# Mutating a minibinder against a teneurin TTR-like domain

The target is a teneurin TTR-like domain-containing protein from Strongyloidea: MVSVIRGRVVWNGGASSESTSTVALPGVRVSDAANPLYGFTLTRLDGEFDLLVNGGRTVNLQFLRSPFQRIKRSVYVPPNEIVIVDPIRMARDELVLN

The starting design is an 82-residue minibinder: SELDFLFKFVDKILKDIKAGKYKNYDSILFEYNPSDELLKAIEKEVEKLKKEFQKEGLEMEVLIDQNGKKIVLFFAPKKKFQ

Here is the predicted structure of the unmutated complex.
Amino acid sequence: MVSVIRGRVVWNGGASSESTSTVALPGVRVSDAANPLYGFTLTRLDGEFDLLVNGGRTVNLQFLRSPFQRIKRSVYVPPNEIVIVDPIRMARDELVLN
Amino acid sequence: SELDFLFKFVDKILKDIKAGKYKNYDSILFEYNPSDELLKAIEKEVEKLKKEFQKEGLEMEVLIDQNGKKIVLFFAPKKKFQ
Repeated sequence: MVSVIRGRVVWNGGASSESTSTVALPGVRVSDAANPLYGFTLTRLDGEFDLLVNGGRTVNLQFLRSPFQRIKRSVYVPPNEIVIVDPIRMARDELVLN
Repeated sequence: SELDFLFKFVDKILKDIKAGKYKNYDSILFEYNPSDELLKAIEKEVEKLKKEFQKEGLEMEVLIDQNGKKIVLFFAPKKKFQ
């Protein structure tokens, strides 16, 4: 049964890890981690995405864009439903300051 | 039906594009593995959908991968590729 997972991917825009800044992150590959060749999309310029999936199960989402750290999220998706997830905040490596 | 859900989703995408909610984008891409029943229904209706997108200055493509087990829906502004 086809369903949609909808959300938005953001990052801090290069600010420190303690910042509350929210900047859209485009070009993030969003996929089902168990079946990466199925149900994939890319986030748009505003960071939003819509992923078509086979519903009636728990979907394990994967968010990929170098040089950001990979994010995984589990979402239960009812059949024939649009599920909106909380914004995904991606982080990249940062130097530890002394 | 499953087809009705898919067309409602596509129609919503069209409405969002008209409303400017997809600003500064080059394309919208979707990929999934449909049931055999859904795949048949999509093949029957795809030309209608393409015509609706063309009215809005968009191009829609439905790509059927090896053995008809995967389809890709994507949308792009037609004017960018004259």

The site is a patch of target strands and adjoining loops. The binder's first helix lays Phe5 and Phe9 on a largely nonpolar surface that includes the target's Val2, Val4, Leu52 and Ile82. Its first strand and the following loop run past the target's Tyr38, Phe40 and Thr41, with the charged Arg6, Arg44 and Asp50 nearby.

All structures and binding effects described here are computed, not measured. Each round mutates the parent, meaning the best design so far, and is compared with it.

Round 1. F9L+F30E+E31R is predicted to bind worse, and no reliable pose emerges. In the parent, Phe9 and Phe30 both cover the target's Asp50 and Leu52, while Glu31 rests on its Phe40. Losing two rings and putting a carboxylate near Asp50 could both hurt, but the three effects cannot be separated.

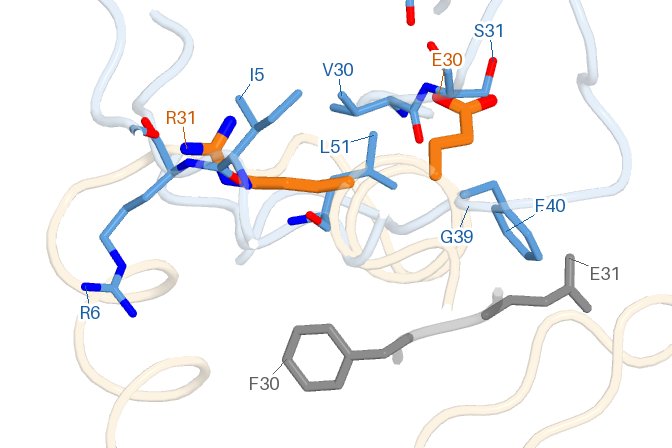
E31R and F30E overlaid on the parent's pose near target Phe40 and Leu51, with old side chains gray, new ones orange and target residues blue. These views use one predicted model apiece and draw its polar contacts as dashes; the discussion ignores those that don't recur across predictions.

Round 2. F30V is less likely to bind, by the model, which cannot place it with confidence. Valine keeps the position nonpolar, but it is probably too short to cover the target's Asp50 and Leu52 as the ring does.

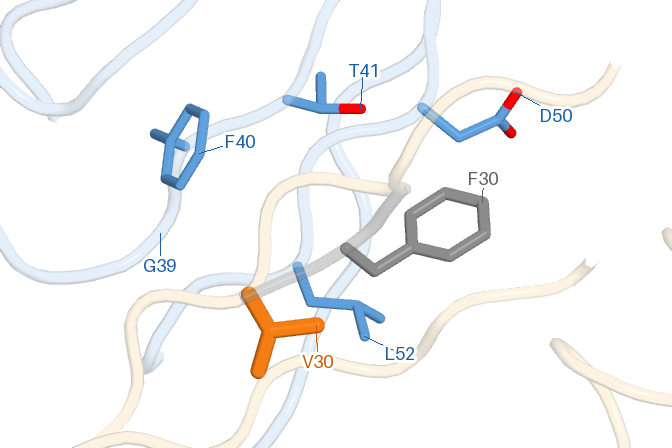
F30V overlaid on the parent's pose, with target Phe40, Asp50 and Leu52.

Round 3. F5E is predicted to destabilize the complex, leaving the pose uncertain. The binder's Phe5 sits between target residues Val2 to Val4 and Asn80 to Ile82. Glutamate would bring a negative charge against those nonpolar side chains and close to the target's Glu81, a likely reason for the loss.

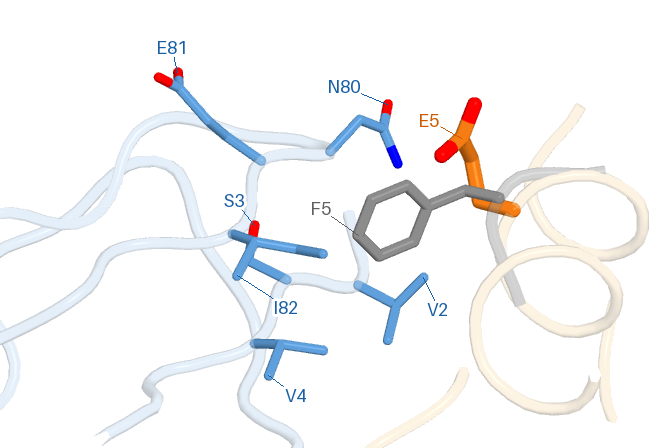
F5E overlaid on the parent's pose, with target Val2, Val4, Glu81 and Ile82.

Round 4. With K23R, the design is predicted to bind worse and has no dependable pose. The binder's Lys23 only grazes the target's Leu45, and arginine keeps the charge, so the contacts do not explain this result.

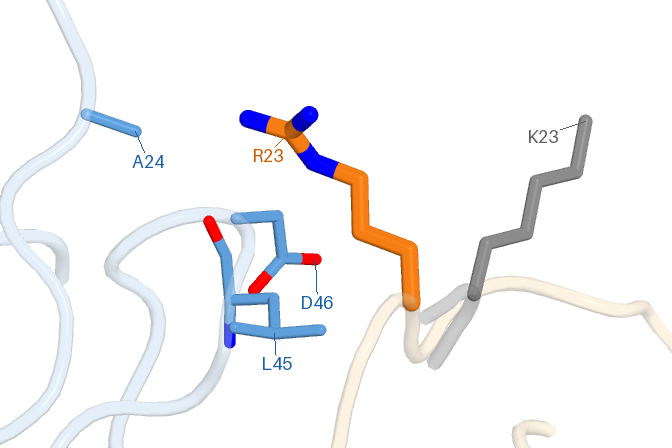
K23R overlaid on the parent's pose, with target Leu45 and Asp46.

Round 5. Y32R+N33T is less likely to bind, by the model, and its placement is unresolved. The parent's Tyr32 lies on the target's Val2 and Leu52, while Asn33 touches Tyr38 and hydrogen-bonds through its backbone to Asn54. Arginine seems a poor match for two aliphatic neighbors, though the threonine may also contribute.

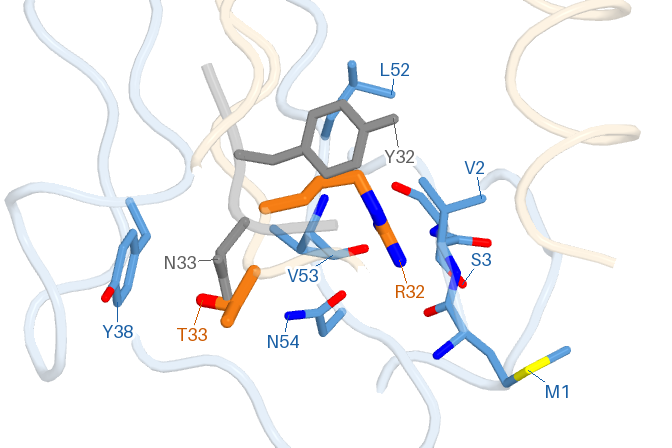
Y32R+N33T overlaid on the parent's pose, with target Val2, Tyr38, Leu52 and Asn54.

Round 6. E2K+F5E+N33E is predicted to bind worse, with no trustworthy pose. The binder's Glu2 normally rests on the target's Met1 and Val2 and hydrogen-bonds to the Val2 backbone. Because F5E is already unfavorable alone, this round says little about the other two mutations.

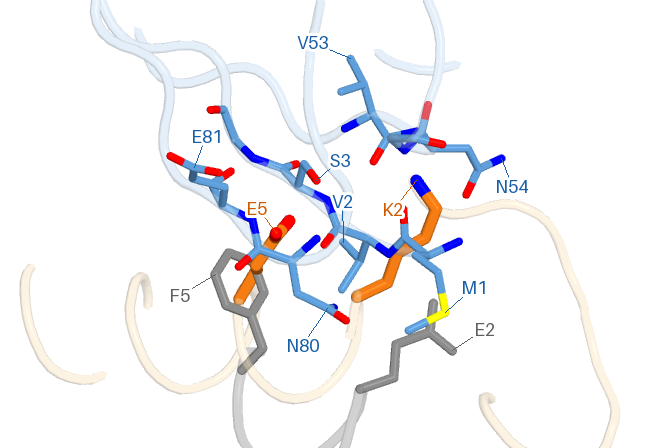
F5E and E2K overlaid on the parent's pose, with target Met1, Val2 and Glu81.

Round 7. E31A is predicted to bind far better, and it becomes the parent. Glu31 only leaned on the target's Phe40, whereas Ala31 keeps that contact and adds a hydrogen bond between the two backbones. The binder's Tyr32 and Asn33 also gain backbone bonds to the target's Tyr38, and its Asp16 reaches Arg44. Removing a long, charged side chain apparently lets the main chains come close enough to pair.

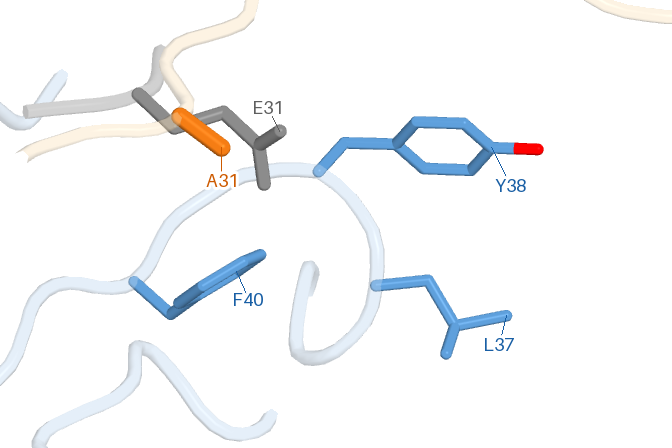
E31A with target Leu37, Tyr38 and Phe40.

Round 8. E2K+F30L+K69R is far less likely to bind, by the model, and gives no convincing pose. In this parent, Phe30 touches the target's Thr41, and Lys69 hydrogen-bonds to its Asn35 and lies against Tyr38. Glu2 still holds the target's N-terminus, so any of the three mutations could be responsible.

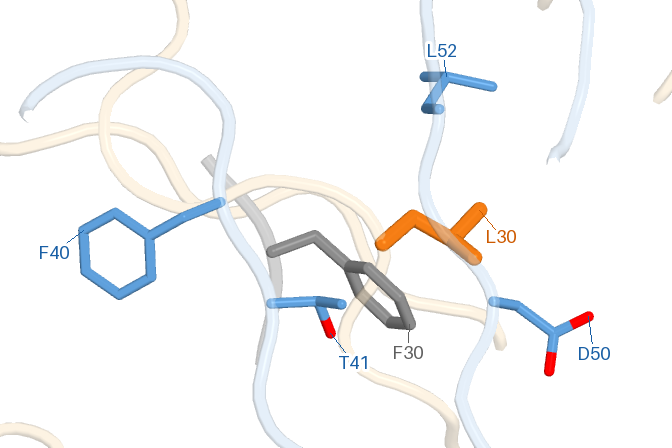
F30L with target Phe40, Thr41, Asp50 and Leu52.

Round 9. K12H+N67F+I71F is predicted to destabilize the complex. His12 still touches the target's Arg6 and avoids the lysine's repulsion from Arg6 and Arg44, but it gives up a salt bridge to Asp50. Phe71 meets the target's Tyr38 as isoleucine did, and position 67 makes no lasting contact either way. The lost bridge may matter, as may a new approach of the binder's Asp16 to the like-charged Glu48.

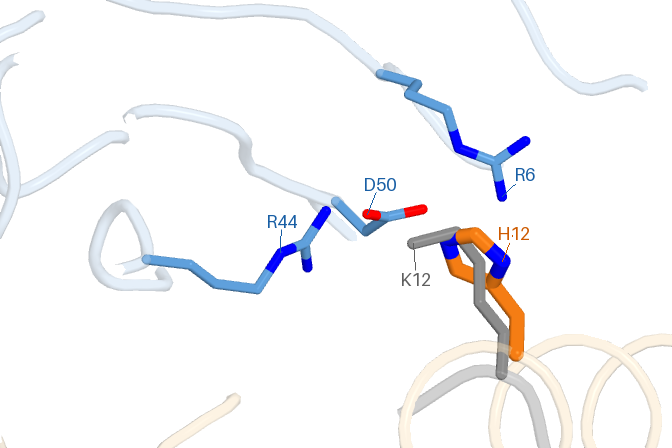
K12H with target Arg6, Arg44 and Asp50.

Round 10. For I71K, the prediction is far worse binding and no settled pose. Ile71, on the binder's third strand, presses against the target's Tyr38. Lysine replaces a branched hydrophobe with a flexible, charged chain, which may spoil this contact or weaken the binder's own sheet.

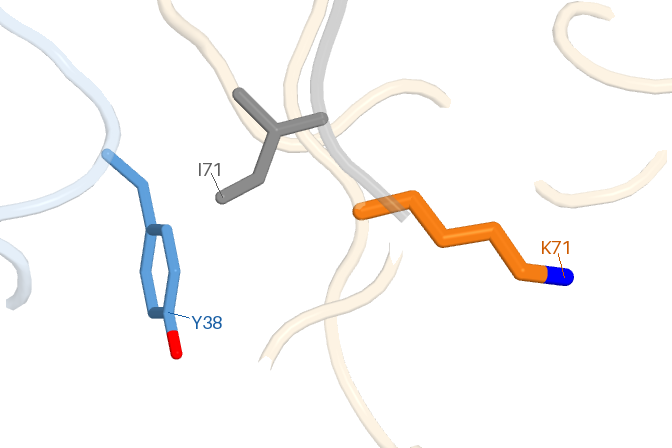
I71K with target Tyr38.

Round 11. N24E+D26I+L29S is predicted to stabilize the complex greatly and is carried forward. Positions 24 and 26 previously had no steady partner. Now Glu24 lies against the target's Arg44 and Leu45 and hydrogen-bonds to the Leu45 backbone, while Ile26 also touches Arg44. Ser29 keeps the leucine's backbone bond to Thr41, nestles against Gly39 and Phe40, bonds to the Phe40 backbone and pairs its main chain with Leu52. The pose shifts, bringing the binder's Ile28 onto Asp50 and Leu52 and breaking Lys12's bridge to Asp50. The gain belongs to the three mutations together.

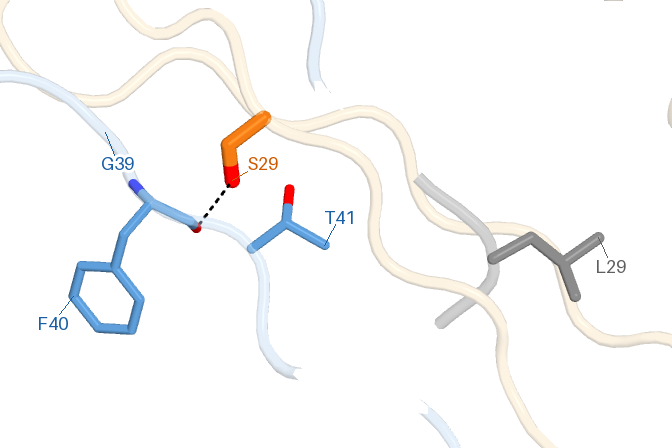
L29S with the old binder overlaid on the new pose, beside target Gly39, Phe40 and Thr41.

Round 12. L3I is predicted to bind about as well as the parent, which is retained. Neither side chain at this first-helix position makes steady contact with the target, and the neighboring Glu2 loses its packing on the target's Val2 without evident cost.

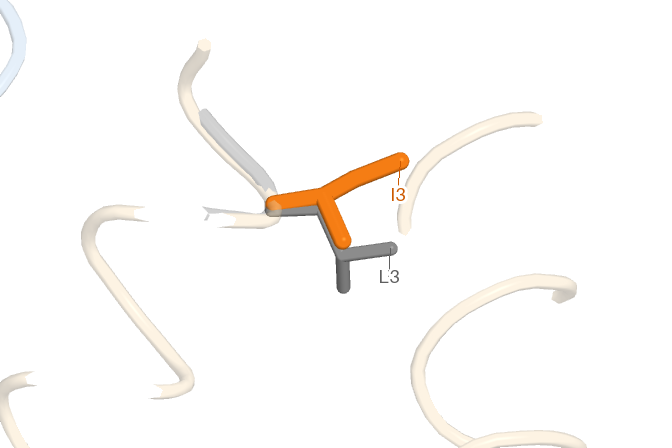
L3I, with no target residue close enough to draw.

Round 13. S29N is less likely to bind, by the model. Asn29 keeps the bonds to the target's Phe40 and Leu52 backbones but loses the contact with Gly39, and the binder's Ser27 takes over the bond to Thr41. The space probably suits a small hydroxyl better than a larger amide.

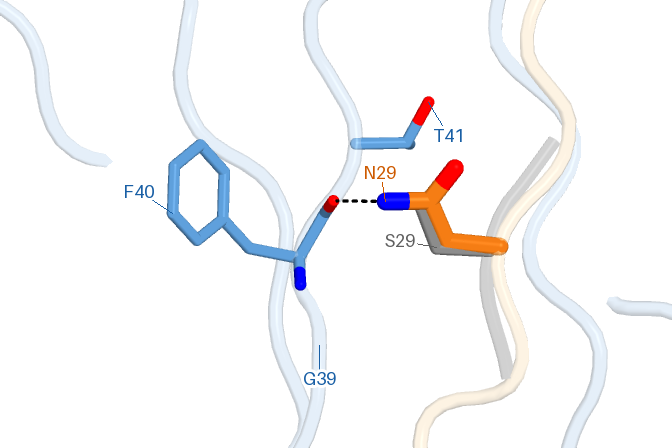
S29N with target Gly39, Phe40 and Thr41.

Round 14. F5E+S29I is predicted to bind far worse, and the pose becomes unreliable. The binder again loses its ring between the target's Val2 and Ile82, and isoleucine lacks the hydroxyl that serine can offer the Phe40 backbone. With F5E present, the isoleucine's own effect is unknown.

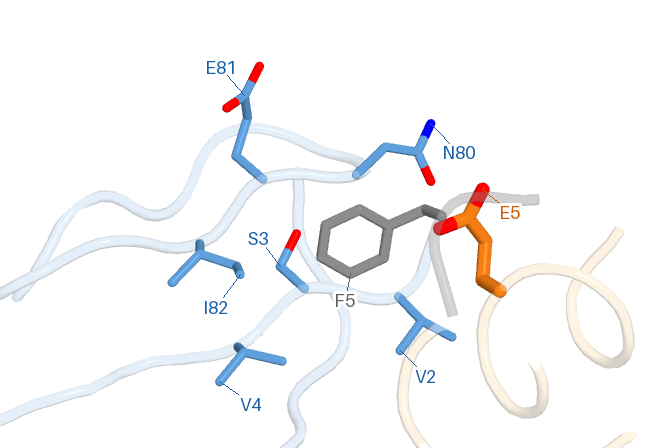
F5E with target Val2, Val4, Glu81 and Ile82.

Round 15. I28M+Y32K is predicted to destabilize the complex severely, with no clear pose. The parent's Ile28 covers the target's Asp50 and Leu52, and its Tyr32 now spans Leu52, Val53 and Asn54. Two flexible chains, one of them charged, plausibly cover Leu52 less well, although neither mutation is isolated here.

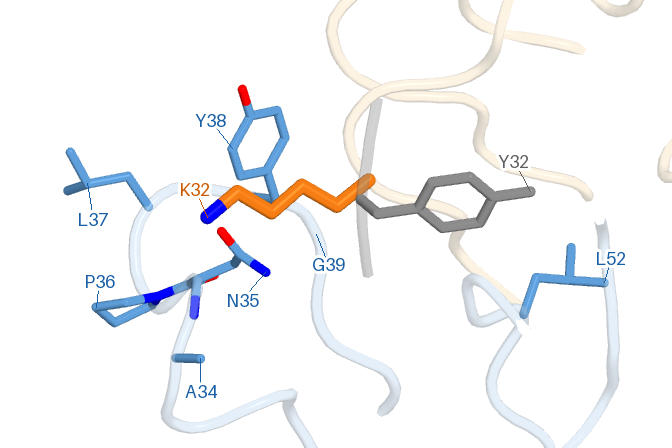
Y32K overlaid on the parent's pose, with target Tyr38, Gly39 and Leu52.

Round 16. E24S+Y32F is far less likely to bind, by the model. Phe32 keeps the tyrosine's contacts with the target's Leu52, Val53 and Asn54, but Ser24 loses both the packing on Arg44 and Leu45 and the hydrogen bond. The binder's Leu38 also leaves the target's Val2. These changes point toward position 24, without ruling out a role for the tyrosine hydroxyl.

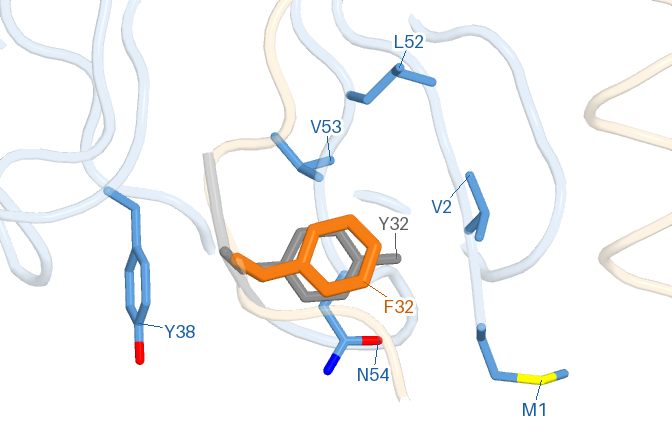
Y32F with target Leu52, Val53 and Asn54.

Round 17. D16E+E45N is predicted to bind better and becomes the parent. In the shifted pose Asp16 has no steady partner, but glutamate, one methylene longer, forms a salt bridge with the target's Arg6. The binder's Tyr22 gains a hydrogen bond to the same arginine. Position 45, on the binder's second helix, makes no stable contact before or after, so D16E is the likelier cause.

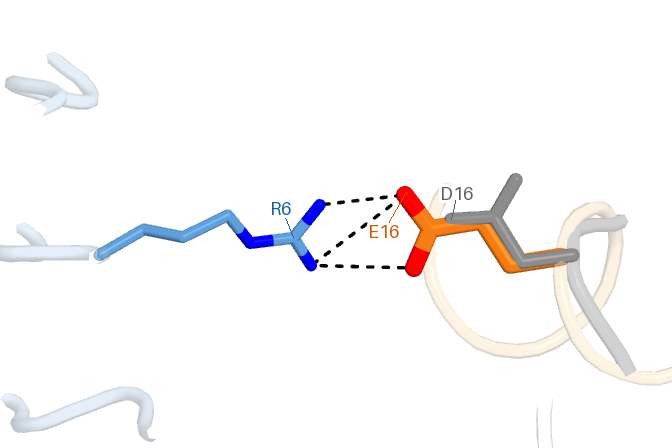
D16E with target Arg6.

Round 18. Y32R is predicted to bind far worse. The arginine leaves the target's Leu52, Val53 and Asn54 to form a salt bridge with target Asp32, which also brings it against the like-charged Arg57. The binder's Leu73 loses Leu52 as well, and the Thr41 bond passes from Ser29 to Ser27. The new bridge apparently cannot make up for the lost aromatic packing and the added repulsion.

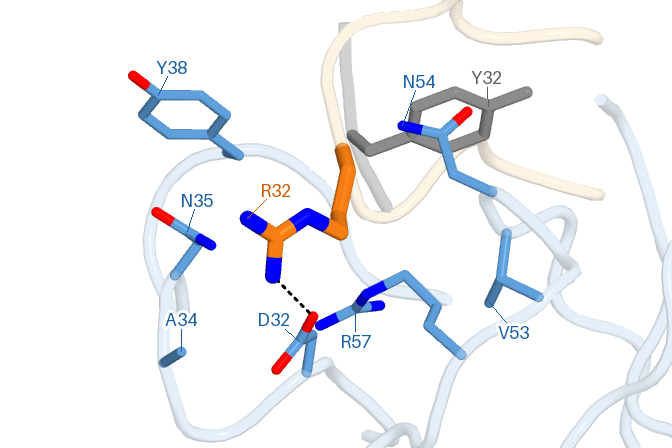
Y32R with target Asp32, Val53, Asn54 and Arg57.

The best design comes from round 17 and carries D16E+N24E+D26I+L29S+E31A+E45N. It is predicted to bind far better than the starting design, with a confidently modelled interface: SELDFLFKFVDKILKEIKAGKYKEYISISFAYNPSDELLKAIEKNVEKLKKEFQKEGLEMEVLIDQNGKKIVLFFAPKKKFQ

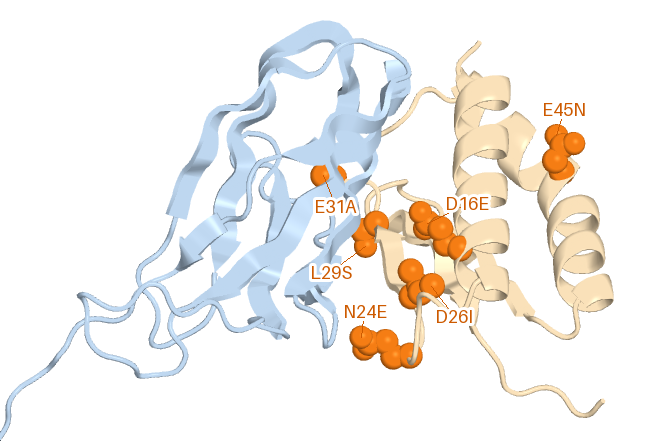
The final complex, with the target pale blue, the binder pale orange and the mutated side chains as orange spheres.

For this target, the predictions favor a broad nonpolar cover. The binder's Phe5 and Phe9 lie over the target's Val4 and Ile82, and its Phe9, Ile28, Phe30, Tyr32 and Leu73 gather around Leu52. Aromatic rings are preferred at binder positions 5, 30 and 32, and isoleucine over lysine at 71. Small side chains, serine at 29 and alanine at 31, appear to allow close backbone pairing, which in the final pose is with Leu52. At the rim, the predictions favor glutamates long enough to reach the target, with Glu16 bridging to Arg6 and Glu24 meeting Arg44 and the Leu45 backbone. The changes to avoid are adding charge at positions 5, 32 or 71, shrinking Phe30 and enlarging Ser29.